# Side-chain changes in a minibinder for HPr

The target is the phosphocarrier protein HPr from Blautia.

Target sequence: MEDMKICLKKPDDVKEFVRAARKCDFDVDLAYNSAVVDGKSILGVFALGLEKPLVVSCHGENREFRQSIQKFQL

Starting minibinder, 72 residues: SRREAKKFVSSARTFMRIIPKQFPAKKAKKMMAVAKRHHDEVLALLKEGRAGEFDADATDDRVHDEFKAILQ

The two are predicted to dock like this:
């Protein structure tokens, strides 16, 4: 399991992240402070807010997913 | 699917619980109203046995567009 730190700056970034996460066959969690949300849920991800240091926790590996979200990596 | 609709309802409830502190109050209020409307619509599908009508991708697109308009 690998944790990544990302920042989503615009609503389009959220949509792109969610779409990439939904292609994974494993759970993708996104966390900020004490809140943990489903990274495959657009409402969940928006709830954490924009321009925040988010922690991505993947319960599996997917090279295409990591490549897709690399642009958001801190 | 029924699983996707249940997940959406659950995510909407989580959103409404934590959102008030993530955006300026006026924008958070508008975003809350969007989330509640979609939550109520999808929950009604579940209660009426119509979860097959739920289109997760289309719903996500509408939510995204509405939030983008609020946030500019």
């Amino acid at each position: 399991m690998e944790d990544m730190k990302i920042c989503l700056k615009k609503p389009d970034d959220v949509k792109e992240f969610v779409r990439a996460a939904r292609k994974c066959d494993f759970d993708v969690d996104l966390a900020y402070n004490s809140a943990v949300v489903d990274g495959k849920s657009i409402l969940g991800v928006f709830a954490l807010g924009l321009e925040k240091p988010l922690v991505v926790s993947c319960h599996g590996e997917n090279r295409e997913f990591r490549q897709s979200i690399q642009k958001f990596q801190l | 699917s029924r699983r996707e609709a249940k997940k959406f309802v659950s995510s909407a409830r989580t959103f409404m619980r934590i959102i008030p502190k993530q955006f300026p109050a006026k924008k958070a209020k508008k975003m809350m109203a969007v989330a509640k409307r979609h939550h109520d619509e999808v929950l009604a599908l579940l209660k009426e046995g119509r979860a097959g009508e739920f289109d997760a991708d289309a719903t996500d697109d509408r939510v995204h567009d509405e939030f983008k308009a609020i946030l500019q």

Nothing here is measured in a lab: all structures and effects on binding are a model's predictions.

## S11Q/L71W

Problem: The starting design is our first reference. How does it respond to larger side chains in helices 1 and 3, S11Q/L71W?

Solution: The mutant ranks lower and is set aside. Q11 keeps serine's hydrogen bond to target S41, and W71 reaches target L50 as well as P11. Binder K7 gains a salt bridge to target D38, but packing elsewhere is lost at target L43, L48 and L50. The added bulk may shift the fit.

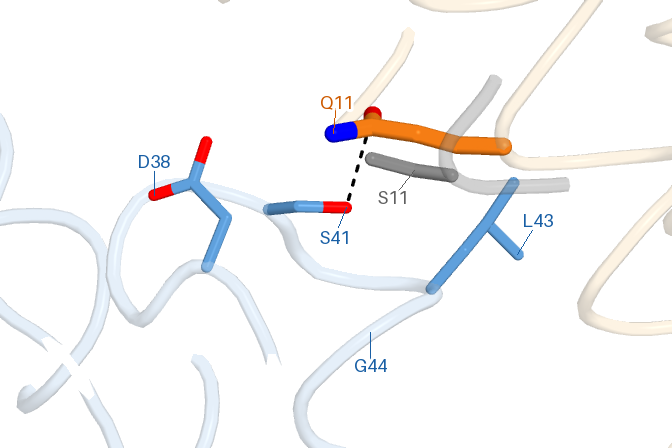
S11Q near target D38, S41, L43 and G44, with the old side chain gray, the new one orange and target residues blue. Throughout, dashed lines are the polar contacts of just the one model drawn; a bond that most other predictions lack is treated as absent in the text.

## A35L

Problem: What does A35L, a larger hydrophobic residue in helix 2, do?

Solution: It is expected to reduce affinity sharply. Alanine only grazes target L43, while leucine rests against it. However, binder S11 loses its hydrogen bond to target S41, and binder F23 and V63 lose target L50 and I42, respectively. Leucine may act as a wedge, so alanine stays.

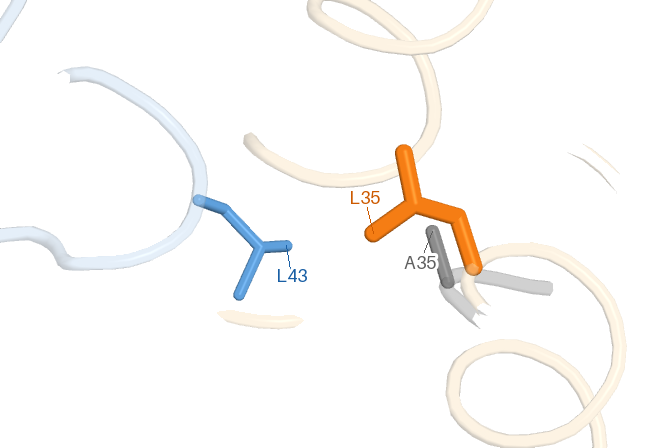
A35L beside target L43.

## K68R

Problem: Does K68R, one positive residue for another in helix 3, matter?

Solution: The ranking hardly moves, and K68 stays. Both side chains lie against target P11 and form a salt bridge with target D12, so either seems to serve.

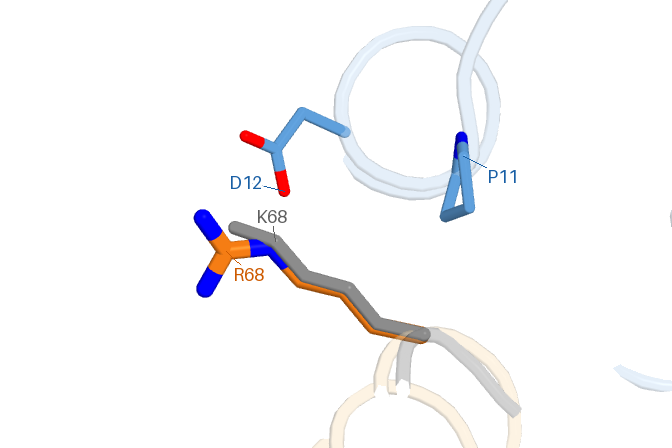
K68R with target P11 and D12.

## Q22W

Problem: How does Q22W, an aromatic ring at the end of helix 1, fare?

Solution: This mutant is less likely to bind, by the model, and is dropped. Glutamine touches target L48 and hydrogen-bonds to target K52. Tryptophan spreads over target Y32, L48, G49 and K52, and bonds to the A47 backbone instead. That broader footprint does not readily explain the decline.

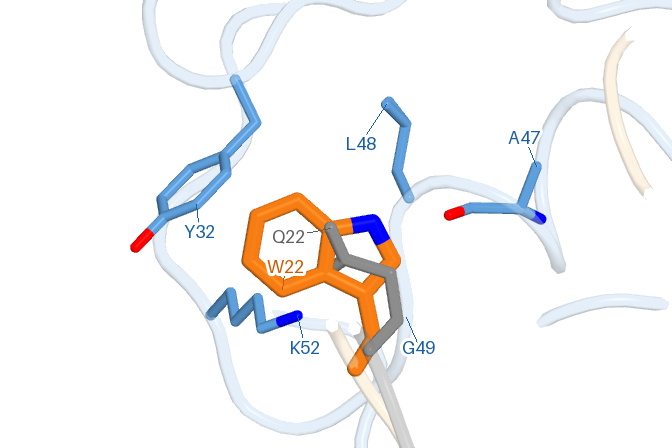
Q22W among target Y32, A47, L48, G49 and K52.

## D57A/F67V

Problem: What follows from trimming two helix 3 side chains with D57A/F67V?

Solution: The pair ranks lower, so the reference holds. A57 cannot make aspartate's salt bridge to target R22. F67 spans target L43 and F46, whereas valine reaches only F46. Either loss could be responsible, as could the packing lost elsewhere at target L48 and L50.

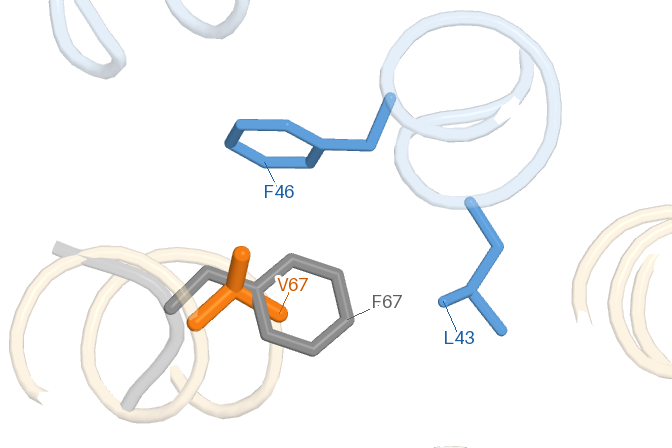
F67V next to target L43 and F46.

## I19L/Q22W

Problem: What if tryptophan comes with a second helix 1 change, as I19L/Q22W?

Solution: The mutant ranks about level with the reference and is not kept. L19 gives up isoleucine's faint contact with target F46 and A47. W22 lacks glutamine's hydrogen bond and only brushes target A47 and K52. Since Q22W alone ranks lower, its effect appears to depend on the neighbor one turn away.

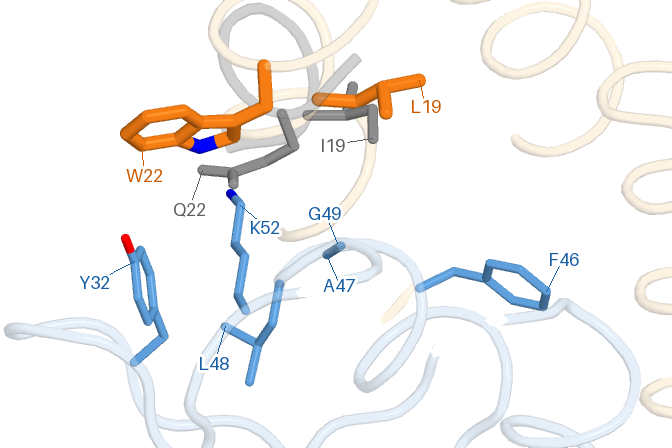
I19L/Q22W near target Y32, F46, A47, L48, G49 and K52.

## I18R/D60M

Problem: I18R/D60M adds a charge to helix 1 and removes one from helix 3. What is the result?

Solution: The pair is expected to enhance affinity and becomes the reference. R18 lies against target A47, as isoleucine does. M60 gives up aspartate's salt bridge to target R22, but keeps target I42 and adds V18 and R19. A flexible, nonpolar side chain plausibly suits these hydrophobic residues and the carbon stem of arginine, although neither change is tested alone.

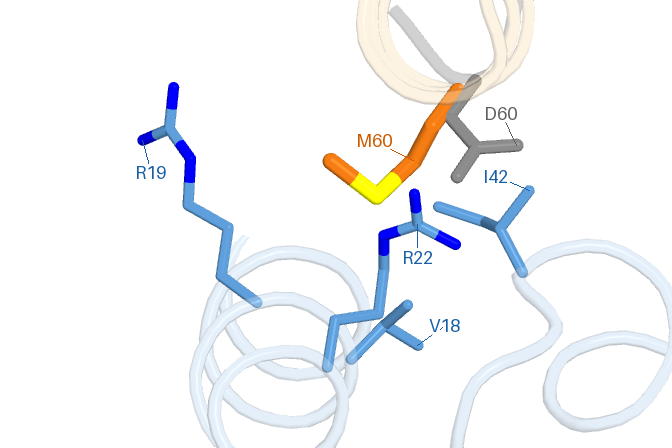
D60M with target V18, R19, R22 and I42.

## H64R

Problem: How does H64R, in the middle of helix 3, compare with the reference?

Solution: It ranks far lower and is discarded. Histidine nestles among target P11, D12 and K15, with a hydrogen bond to D12. With arginine, the model cannot place the binder reliably. A long, positive side chain may fit poorly beside target K15.

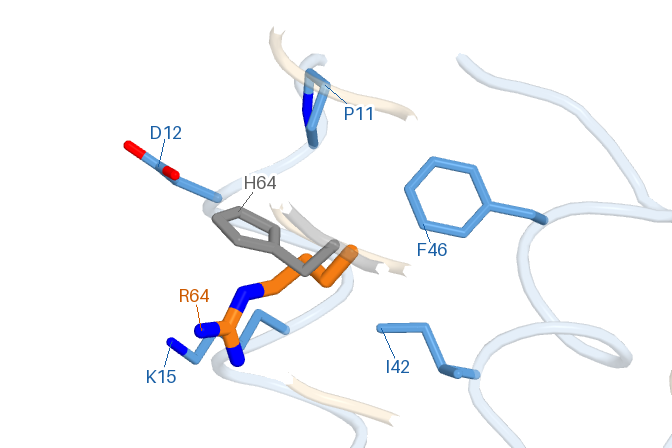
H64R laid onto the earlier design's pose, with target P11, D12, K15, I42 and F46.

## K6R

Problem: What is the effect of K6R, early in helix 1?

Solution: Predicted affinity is essentially unchanged, and K6 stays. Neither residue makes lasting contact with the target, which probably explains the tolerance, even though binder V63 slips off target L43.

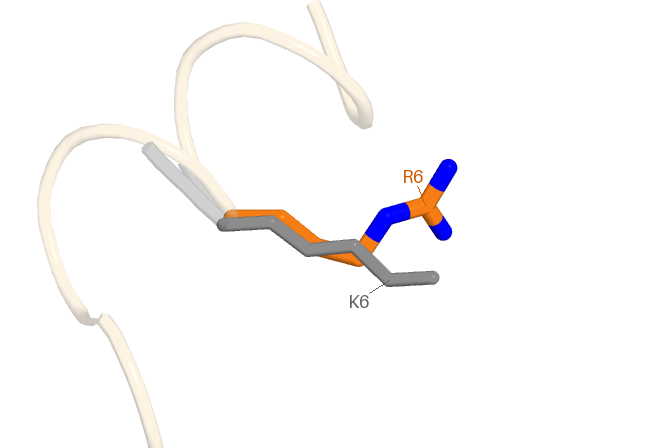
K6R, with no target residue close enough to draw.

## Q22N/H38L

Problem: Where does Q22N/H38L land, with a shorter amide in helix 1 and a leucine in helix 2?

Solution: It ranks about the same, leaving the reference in place. N22 trades glutamine's contacts with target L48 and K52 for a hydrogen bond to the target's A47 backbone, perhaps a fair exchange. Binder position 38 has no stable target contact with either residue.

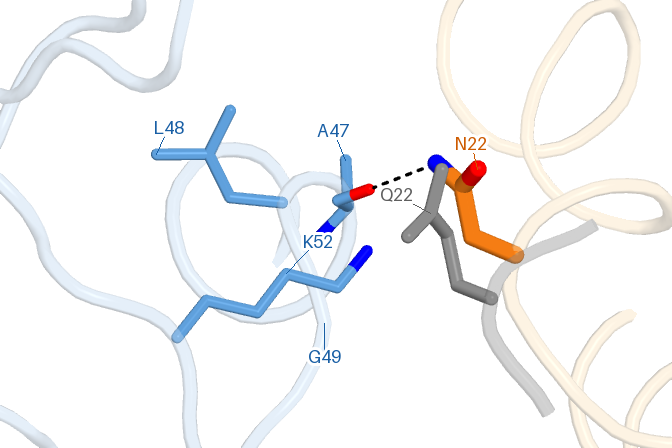
Q22N beside target A47, L48, G49 and K52.

## Q22M/A56R

Problem: What happens with Q22M/A56R, in helices 1 and 3?

Solution: By the model, the mutant is less likely to bind, and it is not carried forward. M22 touches target Y32, L48 and G49 but loses the hydrogen bond to K52. A56 only skims target R22, and arginine there brings two positive charges close together. Repulsion, the missing bond or both may be the cause.

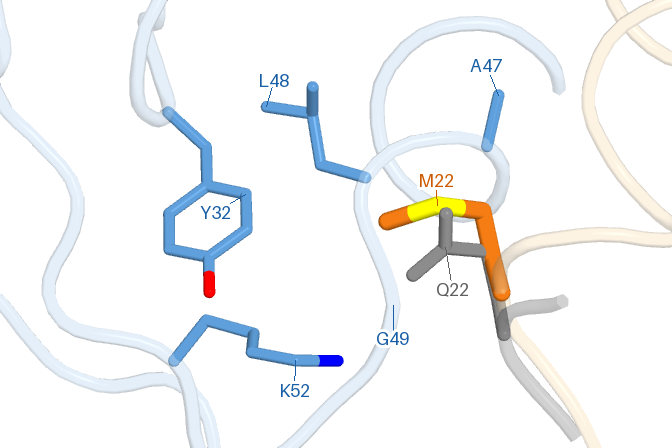
Q22M among target Y32, A47, L48, G49 and K52.

## I19A

Problem: How does shrinking a helix 1 side chain with I19A play out?

Solution: This mutant ranks higher and becomes the reference. Neither residue holds a steady contact with the target, so the benefit is probably indirect. Binder R18 gains a hydrogen bond to the backbone of target A47, and binder A35 settles against target L43, although some packing at target P11, D12 and G49 is lost. Less bulk may let the helices seat differently.

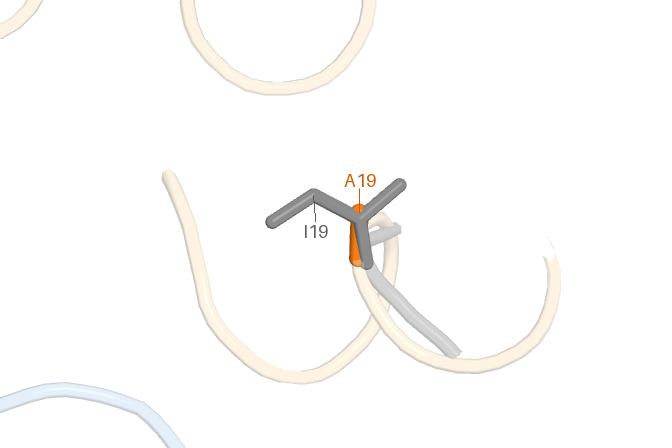
I19A, with no target residue near enough to show.

## L71K

Problem: What does L71K, a charge near the end of helix 3, bring?

Solution: A large reduction in affinity is expected, so leucine stays. L71 has only glancing contact with target P11, F46 and L50. Lysine has no stable contact, and the binder adopts a different pose. A charge may be unwelcome beside this nonpolar patch.

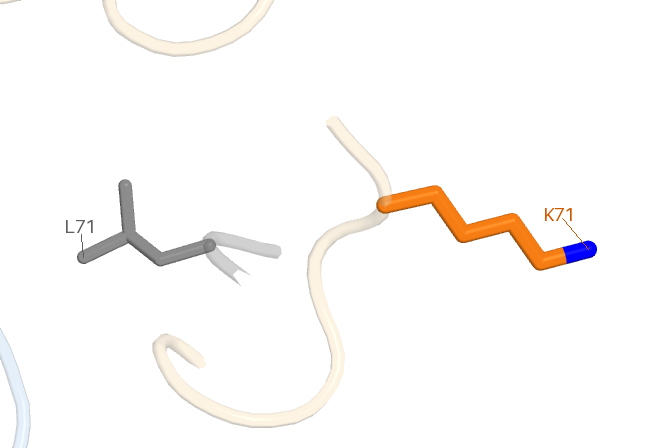
L71K, with the old binder laid onto the new pose.

## A12F/A35I

Problem: A12F/A35I enlarges alanines in helices 1 and 2. How does it rank?

Solution: It ranks lower, and both alanines remain. Before and after, binder position 12 grazes target L43 and position 35 rests on it, but binder V63 now loses its contact with L43. Crowding would fit both this result and A35L, though A12F may share the blame.

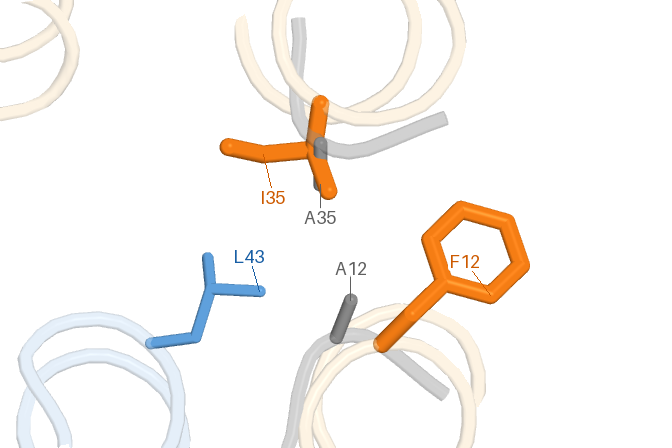
A12F/A35I around target L43.

## Q22N/T59Y

Problem: What comes of Q22N/T59Y, which pairs asparagine in helix 1 with tyrosine in helix 3?

Solution: The model finds it about as likely to bind as the reference, which stays. N22 keeps glutamine's contact with target G49 and its hydrogen bond to K52, and swaps target L48 for a bond to the A47 backbone. Like threonine, Y59 does not steadily engage the target. The shorter amide again seems adequate.

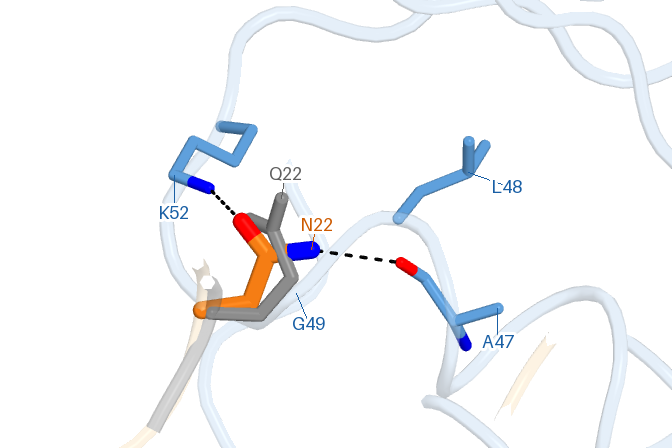
Q22N with target A47, L48, G49 and K52.

## R18Y/M60L

Problem: How do tyrosine in helix 1 and leucine in helix 3, R18Y/M60L, compare?

Solution: Expected affinity is about the same, so R18 and M60 remain. Y18 loses arginine's hydrogen bond to the target's A47 backbone but lies against target A35 and A47. L60 keeps target V18, R19 and I42, exchanging R22 for K15. This suggests that another medium-sized hydrophobic residue can do methionine's job.

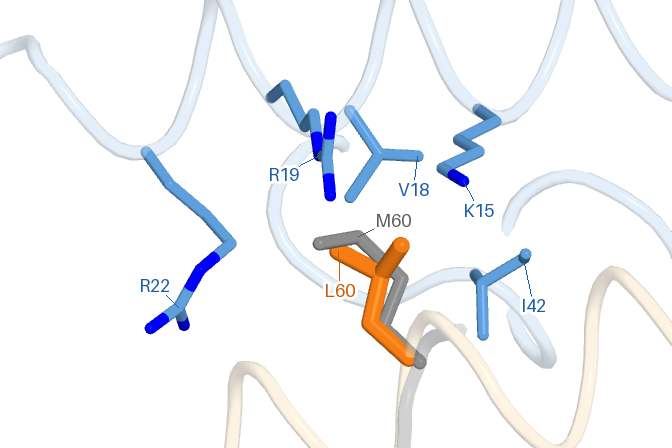
M60L with target K15, V18, R19, R22 and I42.

## F15W

Problem: What does a larger aromatic ring in helix 1, F15W, do?

Solution: The mutant ranks far lower and is rejected. Both rings contact target L43, F46 and A47. With tryptophan, though, binder R18 loses its packing and hydrogen bond at target A47, which binder A19 now touches, and binder Q22 leaves target G49. The larger ring may displace its neighbors.

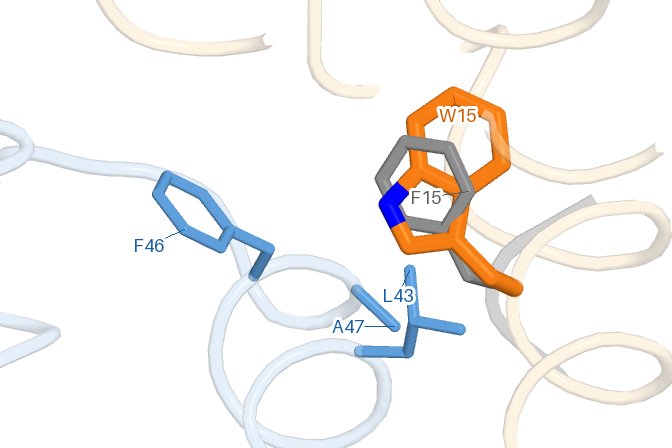
F15W against target L43, F46 and A47.

## F8V/M60W

Problem: F8V/M60W takes bulk from helix 1 and adds it to helix 3. What is the net effect?

Solution: The changes are expected to reduce affinity and are not kept. V8 hardly reaches target L43, on which phenylalanine rests. W60 leaves target V18 and R19 for S41 and L43, retaining R22 and I42, while binder A35 loses target L43. Either change could disturb the packing there.

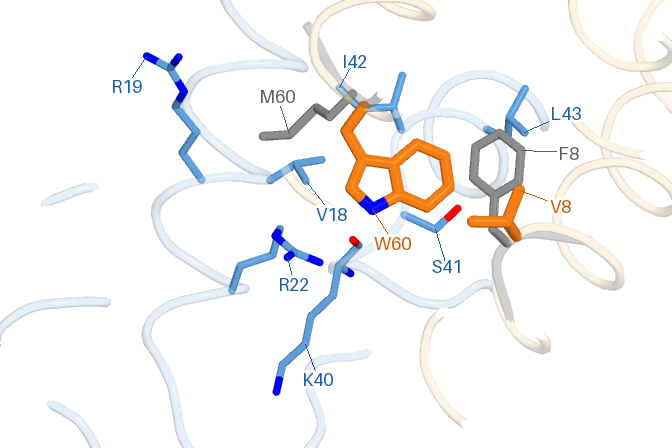
F8V/M60W with target V18, R19, R22, K40, S41, I42 and L43.

## The best design: I18R/I19A/D60M

The best design carries I18R/I19A/D60M. It ranks far higher than the start, and the model is confident in its interface.

Final sequence: SRREAKKFVSSARTFMRRAPKQFPAKKAKKMMAVAKRHHDEVLALLKEGRAGEFDADATMDRVHDEFKAILQ

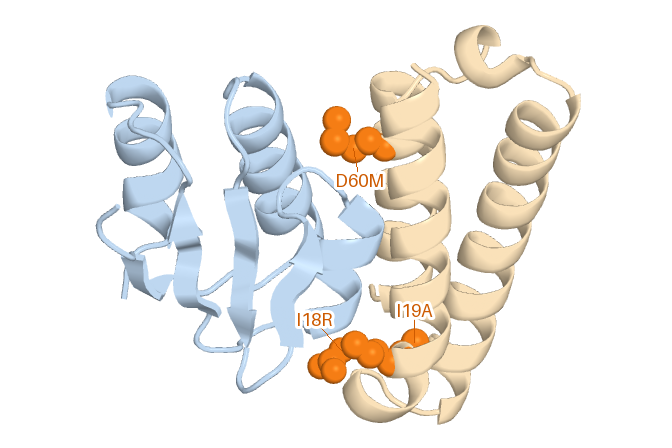
The whole final complex, with the target pale blue, the binder pale orange and side chains that differ from the start as orange spheres.

## What HPr wants from a binder

The predictions favor a closely fitted hydrophobic face over target I42, L43, F46 and A47, supplied by binder F8, F15, V63 and F67. Size matters: position 15 prefers phenylalanine to tryptophan, and mutants that include valine at 8 or 67 rank lower. Nearby, alanine is favored at binder positions 19 and 35. Position 60 does well with methionine or leucine against target V18, R19 and I42, paired respectively with arginine or tyrosine at binder position 18.

Around this face, the favored design keeps polar partners. Binder E4 and D57 pair with target R22, binder D61 with target K15 and R19, and binder H64 and K68 with target D12. Arginine can also serve at binder position 68. An amide, glutamine or asparagine, suits binder position 22, and binder S11 offers a hydrogen bond to target S41.

The clearest things to avoid in the binder, by the model, are extra bulk at 15 or 35, arginine at 64 and lysine at 71. A positive charge at 56, beside target R22, is also suspect. Added contacts alone do not guarantee a higher rank, so each side chain is best judged together with what its neighbors gain or lose.